Biochemist: The target is a TetR-family transcriptional regulator from Gammaproteobacteria: MARTTMMESTQVNYRGRKTSRSRSEHRRRAILEAALRIVVAEGVRGVRHRAVAKEADVPLSATTYYFNDIHDLIADTFTLFAESAMTLVVDPIYEQAEQVLAEYVGVSLPEGEKQEFLAEKLSELLVLYIENEATEKRDHLLAEQAFMHECLRDPKLRKVAHSYFERMKDQMTRVCQQIGLNDPEIAGDLLMGAIFKIEFEALMLPPGMYDFRRARKTLGMLLRGLLAAPSPVANLSQGYSGSVRSYSE
The starting nanobody, numbered sequentially, is: DVQLVESGGGLVQPGGSLRLSCAASGDTKNIDAMGWYRQAPGKQRELVATIGFLGATKYADSVKGRFTISRDNAKNTVYLQMNSLRPEDTAVYYCNADKRSFFFRLENYWGQGTLVTVSS

Here is the predicted structure of the unmutated complex.
């Protein structure tokens, strides 16, 4: 993924060249986009043929023509969400984060001061990200939560969900590697868990009502612990000597 | 819709400084990146500087070291500090905001522009 933001004003999204096949694809896409709006407003259970037809401003027969089974409509709506969210939201955010983190990691400081600097800057960065998701990109979180819940009971959605969340896990692992955390896959799991918890709590309140000062302290404490942790695996890979690792008091 | 209002342009002598501001108002949800472009008479609009929501910056080579972009996320406002101005910096400067909507469509919004003239 090489694109950051679309700051060069190059927009190659779509322009109105219409064929009969192109019009069919356009209508199908409009139906899926309408279903996604319904998911945000009402959850997955609000997605029904008549509701989607009304939201998309198409005849009911159009929705049943493209999506005879409502479960196929829901699955394709999740696929649209997952592909679009990854490409247009998640990947660009990680691209920005990579650039900013390289600057933080490159700062020349004594080790103890560097660990505290990183903990403070990383928690600030994470709060900026989470607050933006919970306020400015709230619809993304609402859709994500709705589909996550539905996947627990709908096998058709699990393959899409697995692919989506594995890619997010891979990206968080790379962030943890970049900042030098021990066991970056596990560290990433811990960070994602904290992020999901904070996002859920923020969604339980009206936008702007959640107090992110506590979230910053939570993430700061977690990051300080992760940055300070020695690696037992590194000791084993350097040759076992039977010594007990000593920790400062 | 997003409305972008620039301010801070004007006439300045070579070697001088100006600070441009651009405030976004209206439906400012999902604004990820903001930045500045410029267009000199008879030329195409060109990138000057951008800043992402997390603080990642990008500058045109011609302004590196002289211009600094900054952003106040709470106010949805971007600033361009222009130092060591040269006559070739004379242009209309346009604010740009890159908005990624819920439906993951890229939307770009432009201000009306503010004129910067660098002349003795």
């Amino acid at each position: 993924m090489a694109r950051t933001t679309m700051m060069e004003s190059t927009q190659v999204n779509y322009r109105g060249r219409k064929t009969s096949r192109s019009r069919s694809e356009h209508r199908r896409r409009a139906i899926l986009e309408a279903a996604l709006r319904i998911v945000v407003a009402e959850g997955v259970r609000g997605v029904r043929h008549r509701a989607v037809a009304k939201e998309a401003d198409v005849p009911l027969s159009a929705t049943t023509y493209y999506f005879n089974d409502i479960h196929d409509l829901i699955a394709d709506t999740f696929t649209l969400f997952a592909e679009s969210a990854m490409t247009l939201v998640v990947d660009p955010i990680y691209e920005q984060a990579e650039q900013v983190l390289a600057e933080y990691v490159g700062v020349s400081l004594p080790e103890g001061e560097k660990q505290e600097f990183l903990a403070e800057k990383l928690s600030e960065l994470l709060v900026l990200y989470i607050e933006n998701e919970a306020t400015e990109k709230r619809d993304h979180l609402l859709a994500e939560q709705a589909f996550m819940h539905e996947c627990l009971r709908d096998p058709k959605l699990r393959k899409v969900a697995h692919s989506y969340f594995e890619r997010m896990k891979d990206q968080m692992t790379r962030v943890c590697q970049q900042i030098g955390l021990n066991d970056p896959e596990i560290a990433g799991d811990l960070l994602m868990g904290a992020i999901f918890k904070i996002e859920f709590e923020a969604l339980m309140l009206p936008p702007g009502m959640y107090d992110f000062r506590r979230a910053r302290k939570t993430l700061g404490m977690l990051l300080r612990g992760l940055l300070a942790a020695p690696s037992p695996v590194a000791n084993l890979s350097q040759g076992y000597s039977g010594s007990v690792r000593s920790y400062s008091e | 819709d997003v409305q972008l209002v620039e301010s801070g342009g004007g006439l300045v002598q070579p070697g001088g400084s100006l600070r441009l501001s651009c405030a976004a108002s209206g439906d400012t949800k999902n604004i990820d990146a903001m930045g500045w472009y410029r267009q000199a008479p008879g030329k195409q609009r060109e990138l000057v500087a951008t800043i992402g929501f997390l603080g990642a910056t990008k500058y045109a080579d011609s302004v590196k070291g002289r211009f600094t972009i900054s952003r106040d996320n709470a106010k949805n406002t971007v600033y361009l500090q222009m130092n060591s101005l040269r006559p070739e910096d004379t242009a209309v400067y346009y604010c740009n905001a890159d908005k990624r909507s819920f439906f993951f469509r890229l939307e770009n919004y432009w201000g009306q522009g503010t004129l910067v003239t660098v002349s003795s």

Structural biologist: All structures and outcomes here are computed, and none has been checked by experiment.

Biochemist: What comes of swapping the binder's glycine 52 to threonine and leucine 106 to arginine?

Structural biologist: The pair is predicted to be tolerated, but is not kept. In CDR2, Thr52 gains a hydrogen bond to the target's Gln96, while binder Phe53 loses its backbone bond there, perhaps an even trade. Arg106 finds no steady partner.

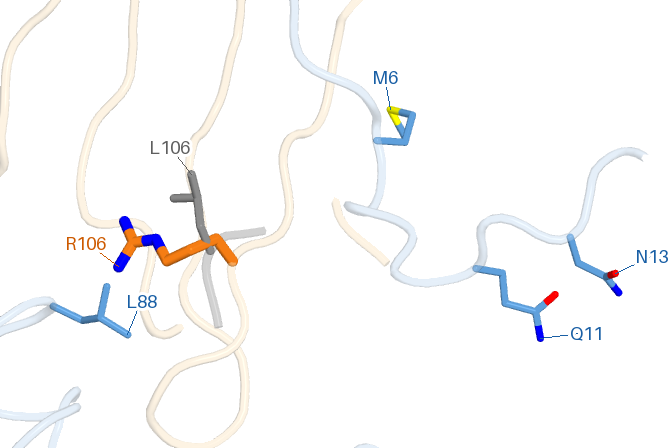
Leucine 106 to arginine, with the old side chain gray, the new one orange, and target residues including Met6 and Leu88 blue. The close-ups each come from a single predicted structure, whose polar contacts are dashed; some don't hold up in repeat predictions, and the text doesn't count them.

Biochemist: What about phenylalanine 53 to threonine, glycine 55 to tyrosine, threonine 57 to asparagine and asparagine 108 to threonine?

Structural biologist: Predicted affinity falls sharply, and no reliable pose emerges. Phe53 lies against the target's Leu128 and Asn132, which threonine may be too small to cover, though any of the swaps could contribute.

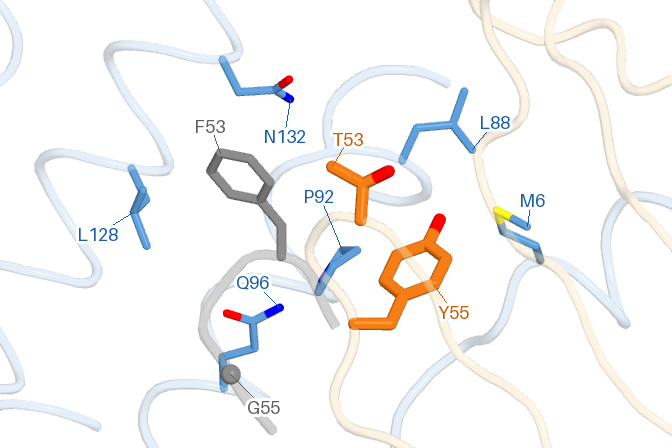
Phenylalanine 53 to threonine and glycine 55 to tyrosine, near target Gln96, Leu128 and Asn132.

Biochemist: Threonine 28 to leucine, alanine 56 to valine and leucine 106 to glutamate?

Structural biologist: That is predicted to be very damaging, leaving the binder's placement uncertain. Ala56 nestles against the target's Gln96 and Gln99, where branched valine may not fit. The other two positions only graze the target.

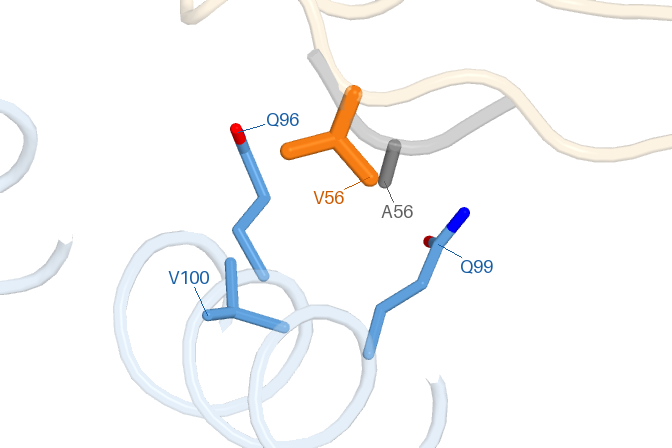
Alanine 56 to valine, beside target Gln96, Gln99 and Val100.

Biochemist: How do lysine 29 to glycine and leucine 54 to isoleucine fare?

Structural biologist: They are computed to be strongly unfavorable, with no trustworthy pose. Leu54 sits among the target's Gln96, Ala97, Leu125 and Leu128, and isoleucine, branching nearer the backbone, may fit poorly. Glycine could also loosen CDR1.

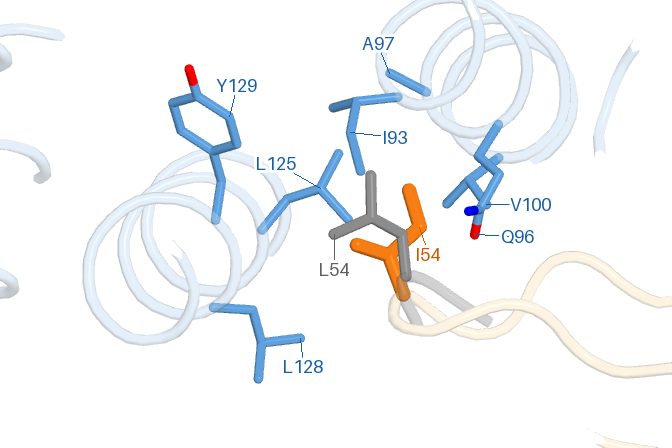
Leucine 54 to isoleucine, overlaid on the earlier pose, among target Ala97, Leu125 and Leu128.

Biochemist: And threonine 57 to asparagine, lysine 58 to asparagine and phenylalanine 104 to tyrosine?

Structural biologist: These are predicted to be harmless, and the starting design stays. Position 57 bonds to the target's Gln99 through its backbone, which asparagine preserves. Either ring at 104 rests on target Ser84, and neither residue at 58 makes steady contact.

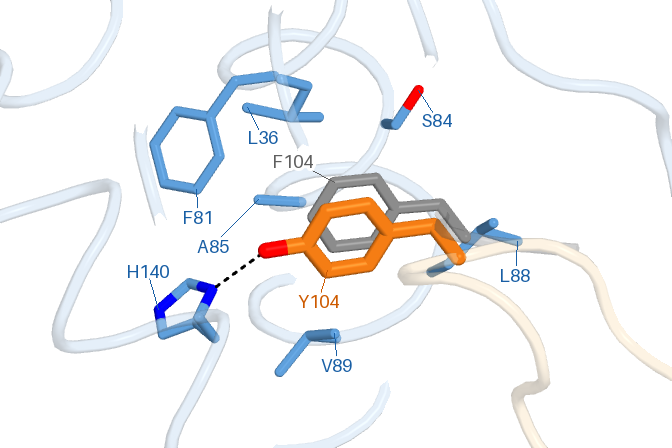
Phenylalanine 104 to tyrosine, near target Phe81, Ser84 and Leu88.

Biochemist: Take asparagine 30 to aspartate, aspartate 32 to asparagine, asparagine 96 to arginine and arginine 105 to glycine.

Structural biologist: Predicted affinity holds level, so none is kept. CDR1 loses its hydrogen bonds to the target's Glu136 and its salt bridge to Lys137. In a shifted pose, binder Asn32 bonds to target Gln96 and binder Lys29 pairs with target Asp139, which may compensate.

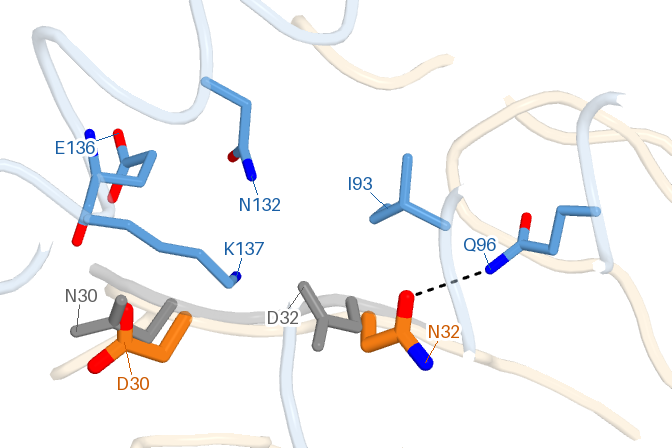
Asparagine 30 to aspartate and aspartate 32 to asparagine, near target Gln96, Glu136 and Lys137.

Biochemist: What about asparagine 30 to serine, phenylalanine 102 to leucine, phenylalanine 104 to tyrosine and leucine 106 to arginine?

Structural biologist: The set is predicted to be advantageous and becomes the best design so far. In CDR3, position 102 leaves the target's Arg37 and Asp139 for Phe81, Ser84 and Ala85, still touching Leu36. That largely nonpolar patch plausibly suits leucine, though no swap is isolated. Ser30 keeps a bond to target Glu136, while Tyr104 and Arg106 lack steady contacts.

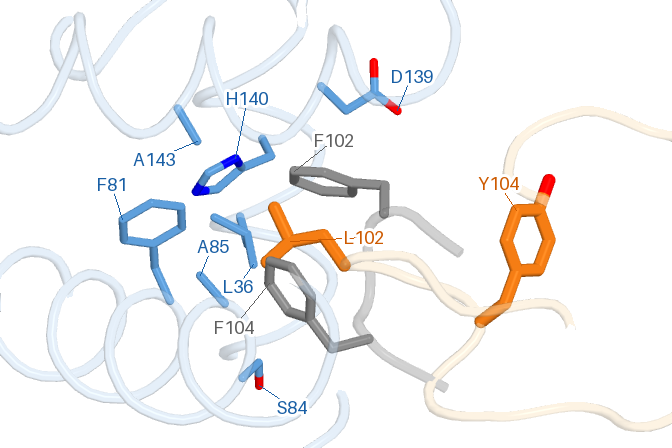
Phenylalanine 102 to leucine and phenylalanine 104 to tyrosine, near target Leu36, Phe81 and Ala85.

Biochemist: From there, serine 30 to alanine, leucine 54 to tryptophan, arginine 100 to methionine and phenylalanine 103 to tyrosine?

Structural biologist: Together they are expected to reduce affinity greatly, and no dependable pose remains. Tryptophan may overfill Leu54's site by the target's Leu125, Leu128 and Tyr129. Alanine also lacks a hydroxyl to bond with the backbone of target Glu136.

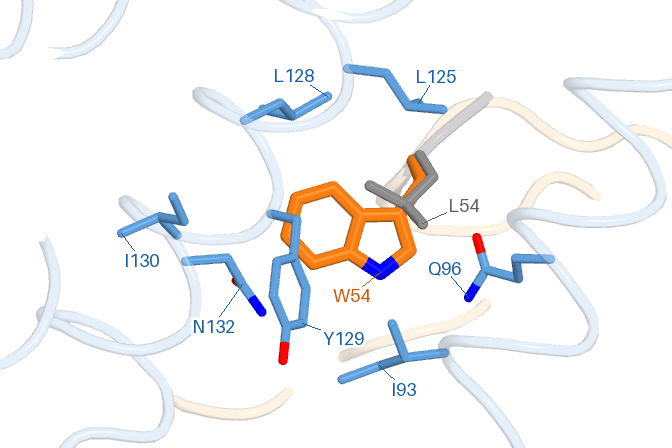
Leucine 54 to tryptophan, overlaid on the earlier pose, among target Leu125, Leu128 and Tyr129.

Biochemist: Serine 30 to threonine, aspartate 32 to asparagine and alanine 56 to serine?

Structural biologist: They are predicted to be very harmful, with no convincing placement. Asn32 cannot form the salt bridge to the target's Lys137, but it was tolerated earlier in other company. Serine may suit Ala56's close packing poorly, although the contacts don't settle the cause.

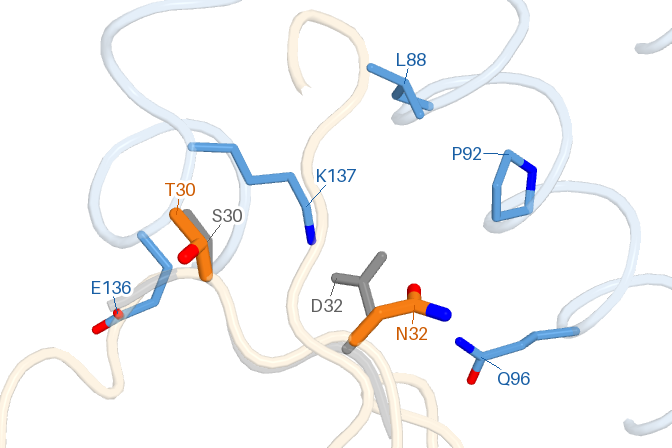
Aspartate 32 to asparagine and serine 30 to threonine, overlaid on the earlier pose, near target Glu136 and Lys137.

Biochemist: What of serine 30 to asparagine, threonine 57 to lysine, arginine 100 to leucine and leucine 102 to phenylalanine?

Structural biologist: Predicted affinity is about unchanged, and they are set aside. Phe102 takes up the target's Leu36, Val40 and Asp139 as binder Phe103 loses them, apparently just exchanging roles. Leu100 meets target Leu88, and Lys57 keeps the backbone bond to Gln99.

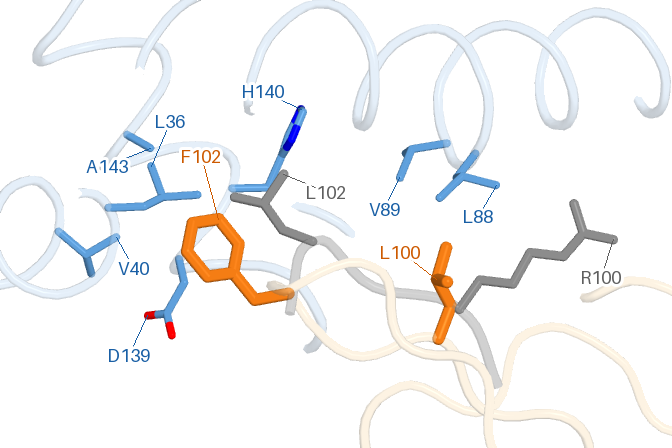
Leucine 102 to phenylalanine and arginine 100 to leucine, near target Leu36, Val40 and Leu88.

Biochemist: And leucine 102 to phenylalanine with phenylalanine 103 to leucine?

Structural biologist: Predicted affinity rises, giving a new best design so far. The pose shifts, with Phe102 covering the target's Arg37, Val40 and Asp139. Leu103 lies against target Leu36 and Val40 and adds a backbone bond to Asp139. The smaller residue at 103 may let both neighbors fit.

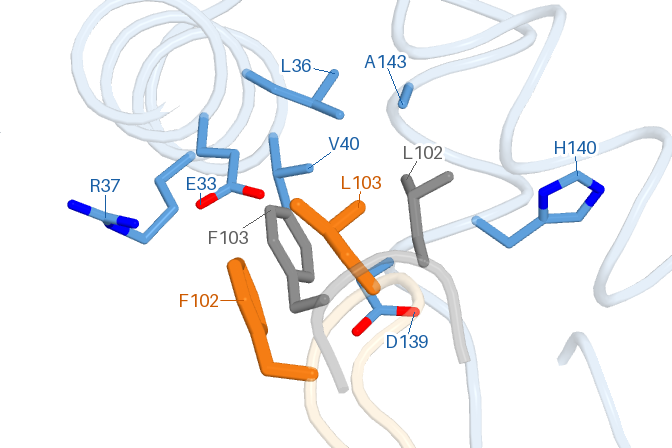
Phenylalanine 103 to leucine and leucine 102 to phenylalanine, near target Leu36, Arg37, Val40 and Asp139.

Biochemist: Then phenylalanine 53 to leucine, threonine 57 to lysine, arginine 100 to leucine and tyrosine 104 to phenylalanine?

Structural biologist: This round is computed to be neutral and is not carried forward. Tyr104 now sits among the target's Phe81, Ala85 and Leu88 and bonds to His140. Phenylalanine keeps much of that packing without the bond, and Leu100 gives up a salt bridge to target Glu133. Leu53's new contacts with target Ile93 and Gln96 may offset those losses.

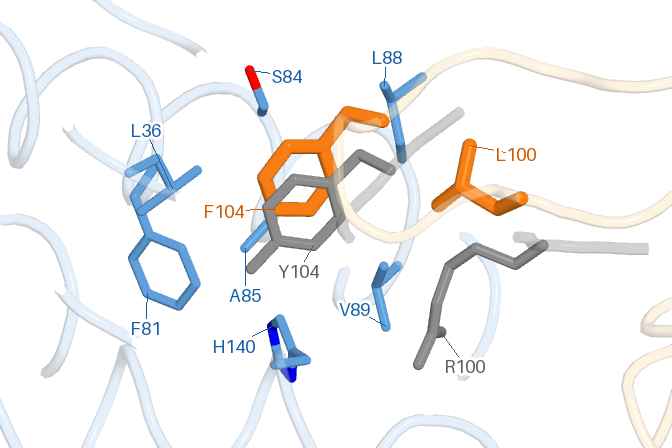
Tyrosine 104 to phenylalanine and arginine 100 to leucine, near target Phe81, Leu88 and His140.

Biochemist: Serine 30 to arginine, leucine 54 to phenylalanine, phenylalanine 102 to tryptophan and tyrosine 109 to isoleucine?

Structural biologist: They are computed to be highly unfavorable, which the contacts don't explain. Arg30 gains a salt bridge to the target's Asp139, Phe54 adds target Ala97 and Tyr129, and Trp102 keeps the same partners. The larger rings may strain the fit.

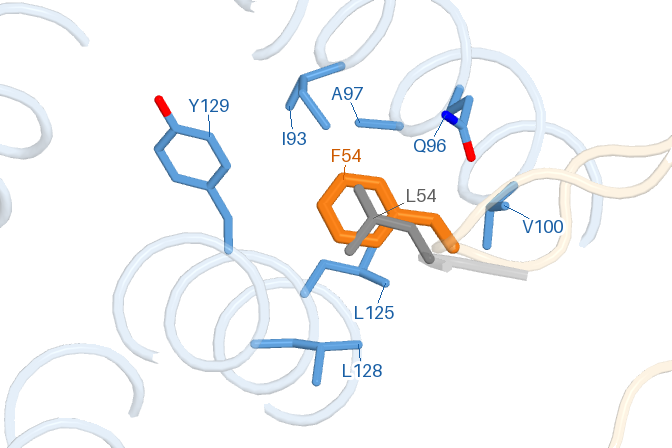
Leucine 54 to phenylalanine, among target Ile93, Ala97, Leu125 and Tyr129.

Biochemist: How about phenylalanine 53 to isoleucine, arginine 100 to tyrosine and tyrosine 109 to histidine?

Structural biologist: These are expected to enhance affinity, and all join the best design so far. Tyr100 lies against the target's Lys137 and bonds to Asp139. Arginine paired with target Glu133 but sat near Lys137's like charge, so a neutral ring may suit better. Ile53 gains target Ile93 and a backbone bond to Gln96, while His109 only brushes Arg3. The credit can't be divided.

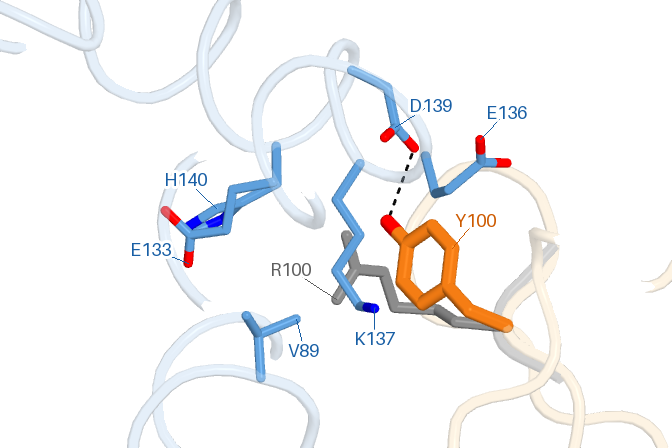
Arginine 100 to tyrosine, near target Glu133, Lys137 and Asp139.

Biochemist: And aspartate 32 to leucine, leucine 103 to valine and tyrosine 104 to phenylalanine?

Structural biologist: Predicted affinity falls steeply. Leu32 loses the salt bridge to the target's Lys137, and Phe104 the bond to His140. The pose shifts, and both Val103 and Tyr100 lose hold of target Asp139. Phe104 was tolerated before, so the combined loss of polar anchors may be responsible.

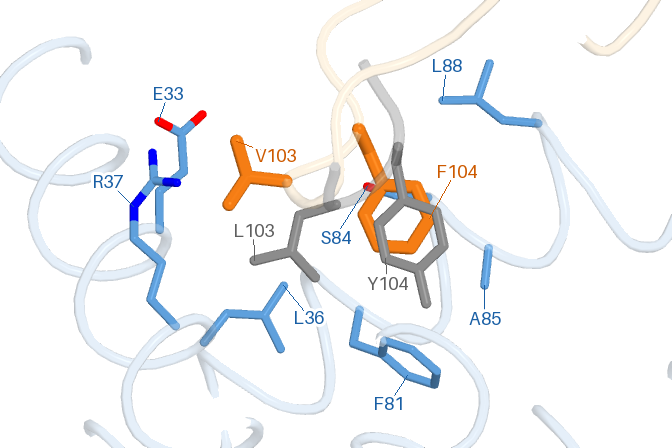
Tyrosine 104 to phenylalanine and leucine 103 to valine, near target Glu33, Arg37 and Phe81.

Biochemist: Which design comes out best overall?

Structural biologist: The one from round fourteen, with a confidently modelled interface and a predicted affinity far above the start: DVQLVESGGGLVQPGGSLRLSCAASGDTKSIDAMGWYRQAPGKQRELVATIGILGATKYADSVKGRFTISRDNAKNTVYLQMNSLRPEDTAVYYCNADKYSFLYRRENHWGQGTLVTVSS

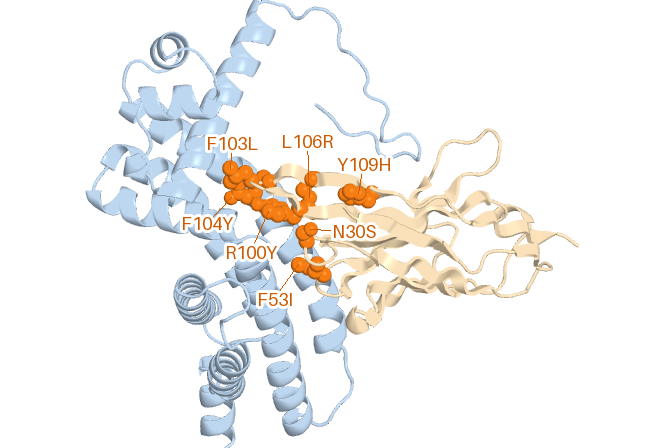
The final complex, with the target pale blue, the binder pale orange, and side chains that differ from the start as orange spheres.

Biochemist: What does this target want from a binder?

Structural biologist: In CDR2, the predictions favor a nonpolar residue at 53 against the target's Ile93, leucine at 54 by Leu125, and small alanine at 56. Position 57 bonds to target Gln99 through its backbone and accepts several side chains. In CDR1, they favor Asp32 facing target Lys137.

In CDR3, they favor Tyr100 bonding to the target's Asp139, Phe102 and Leu103 across target Leu36, Arg37 and Val40, and an aromatic ring at 104 by target Phe81, with tyrosine adding a bond to His140.

They argue against replacing Leu54 or Ala56, or shedding the bonds to target Lys137, Asp139 and His140 together. Each warning rests on combined swaps, so no single one is proven responsible.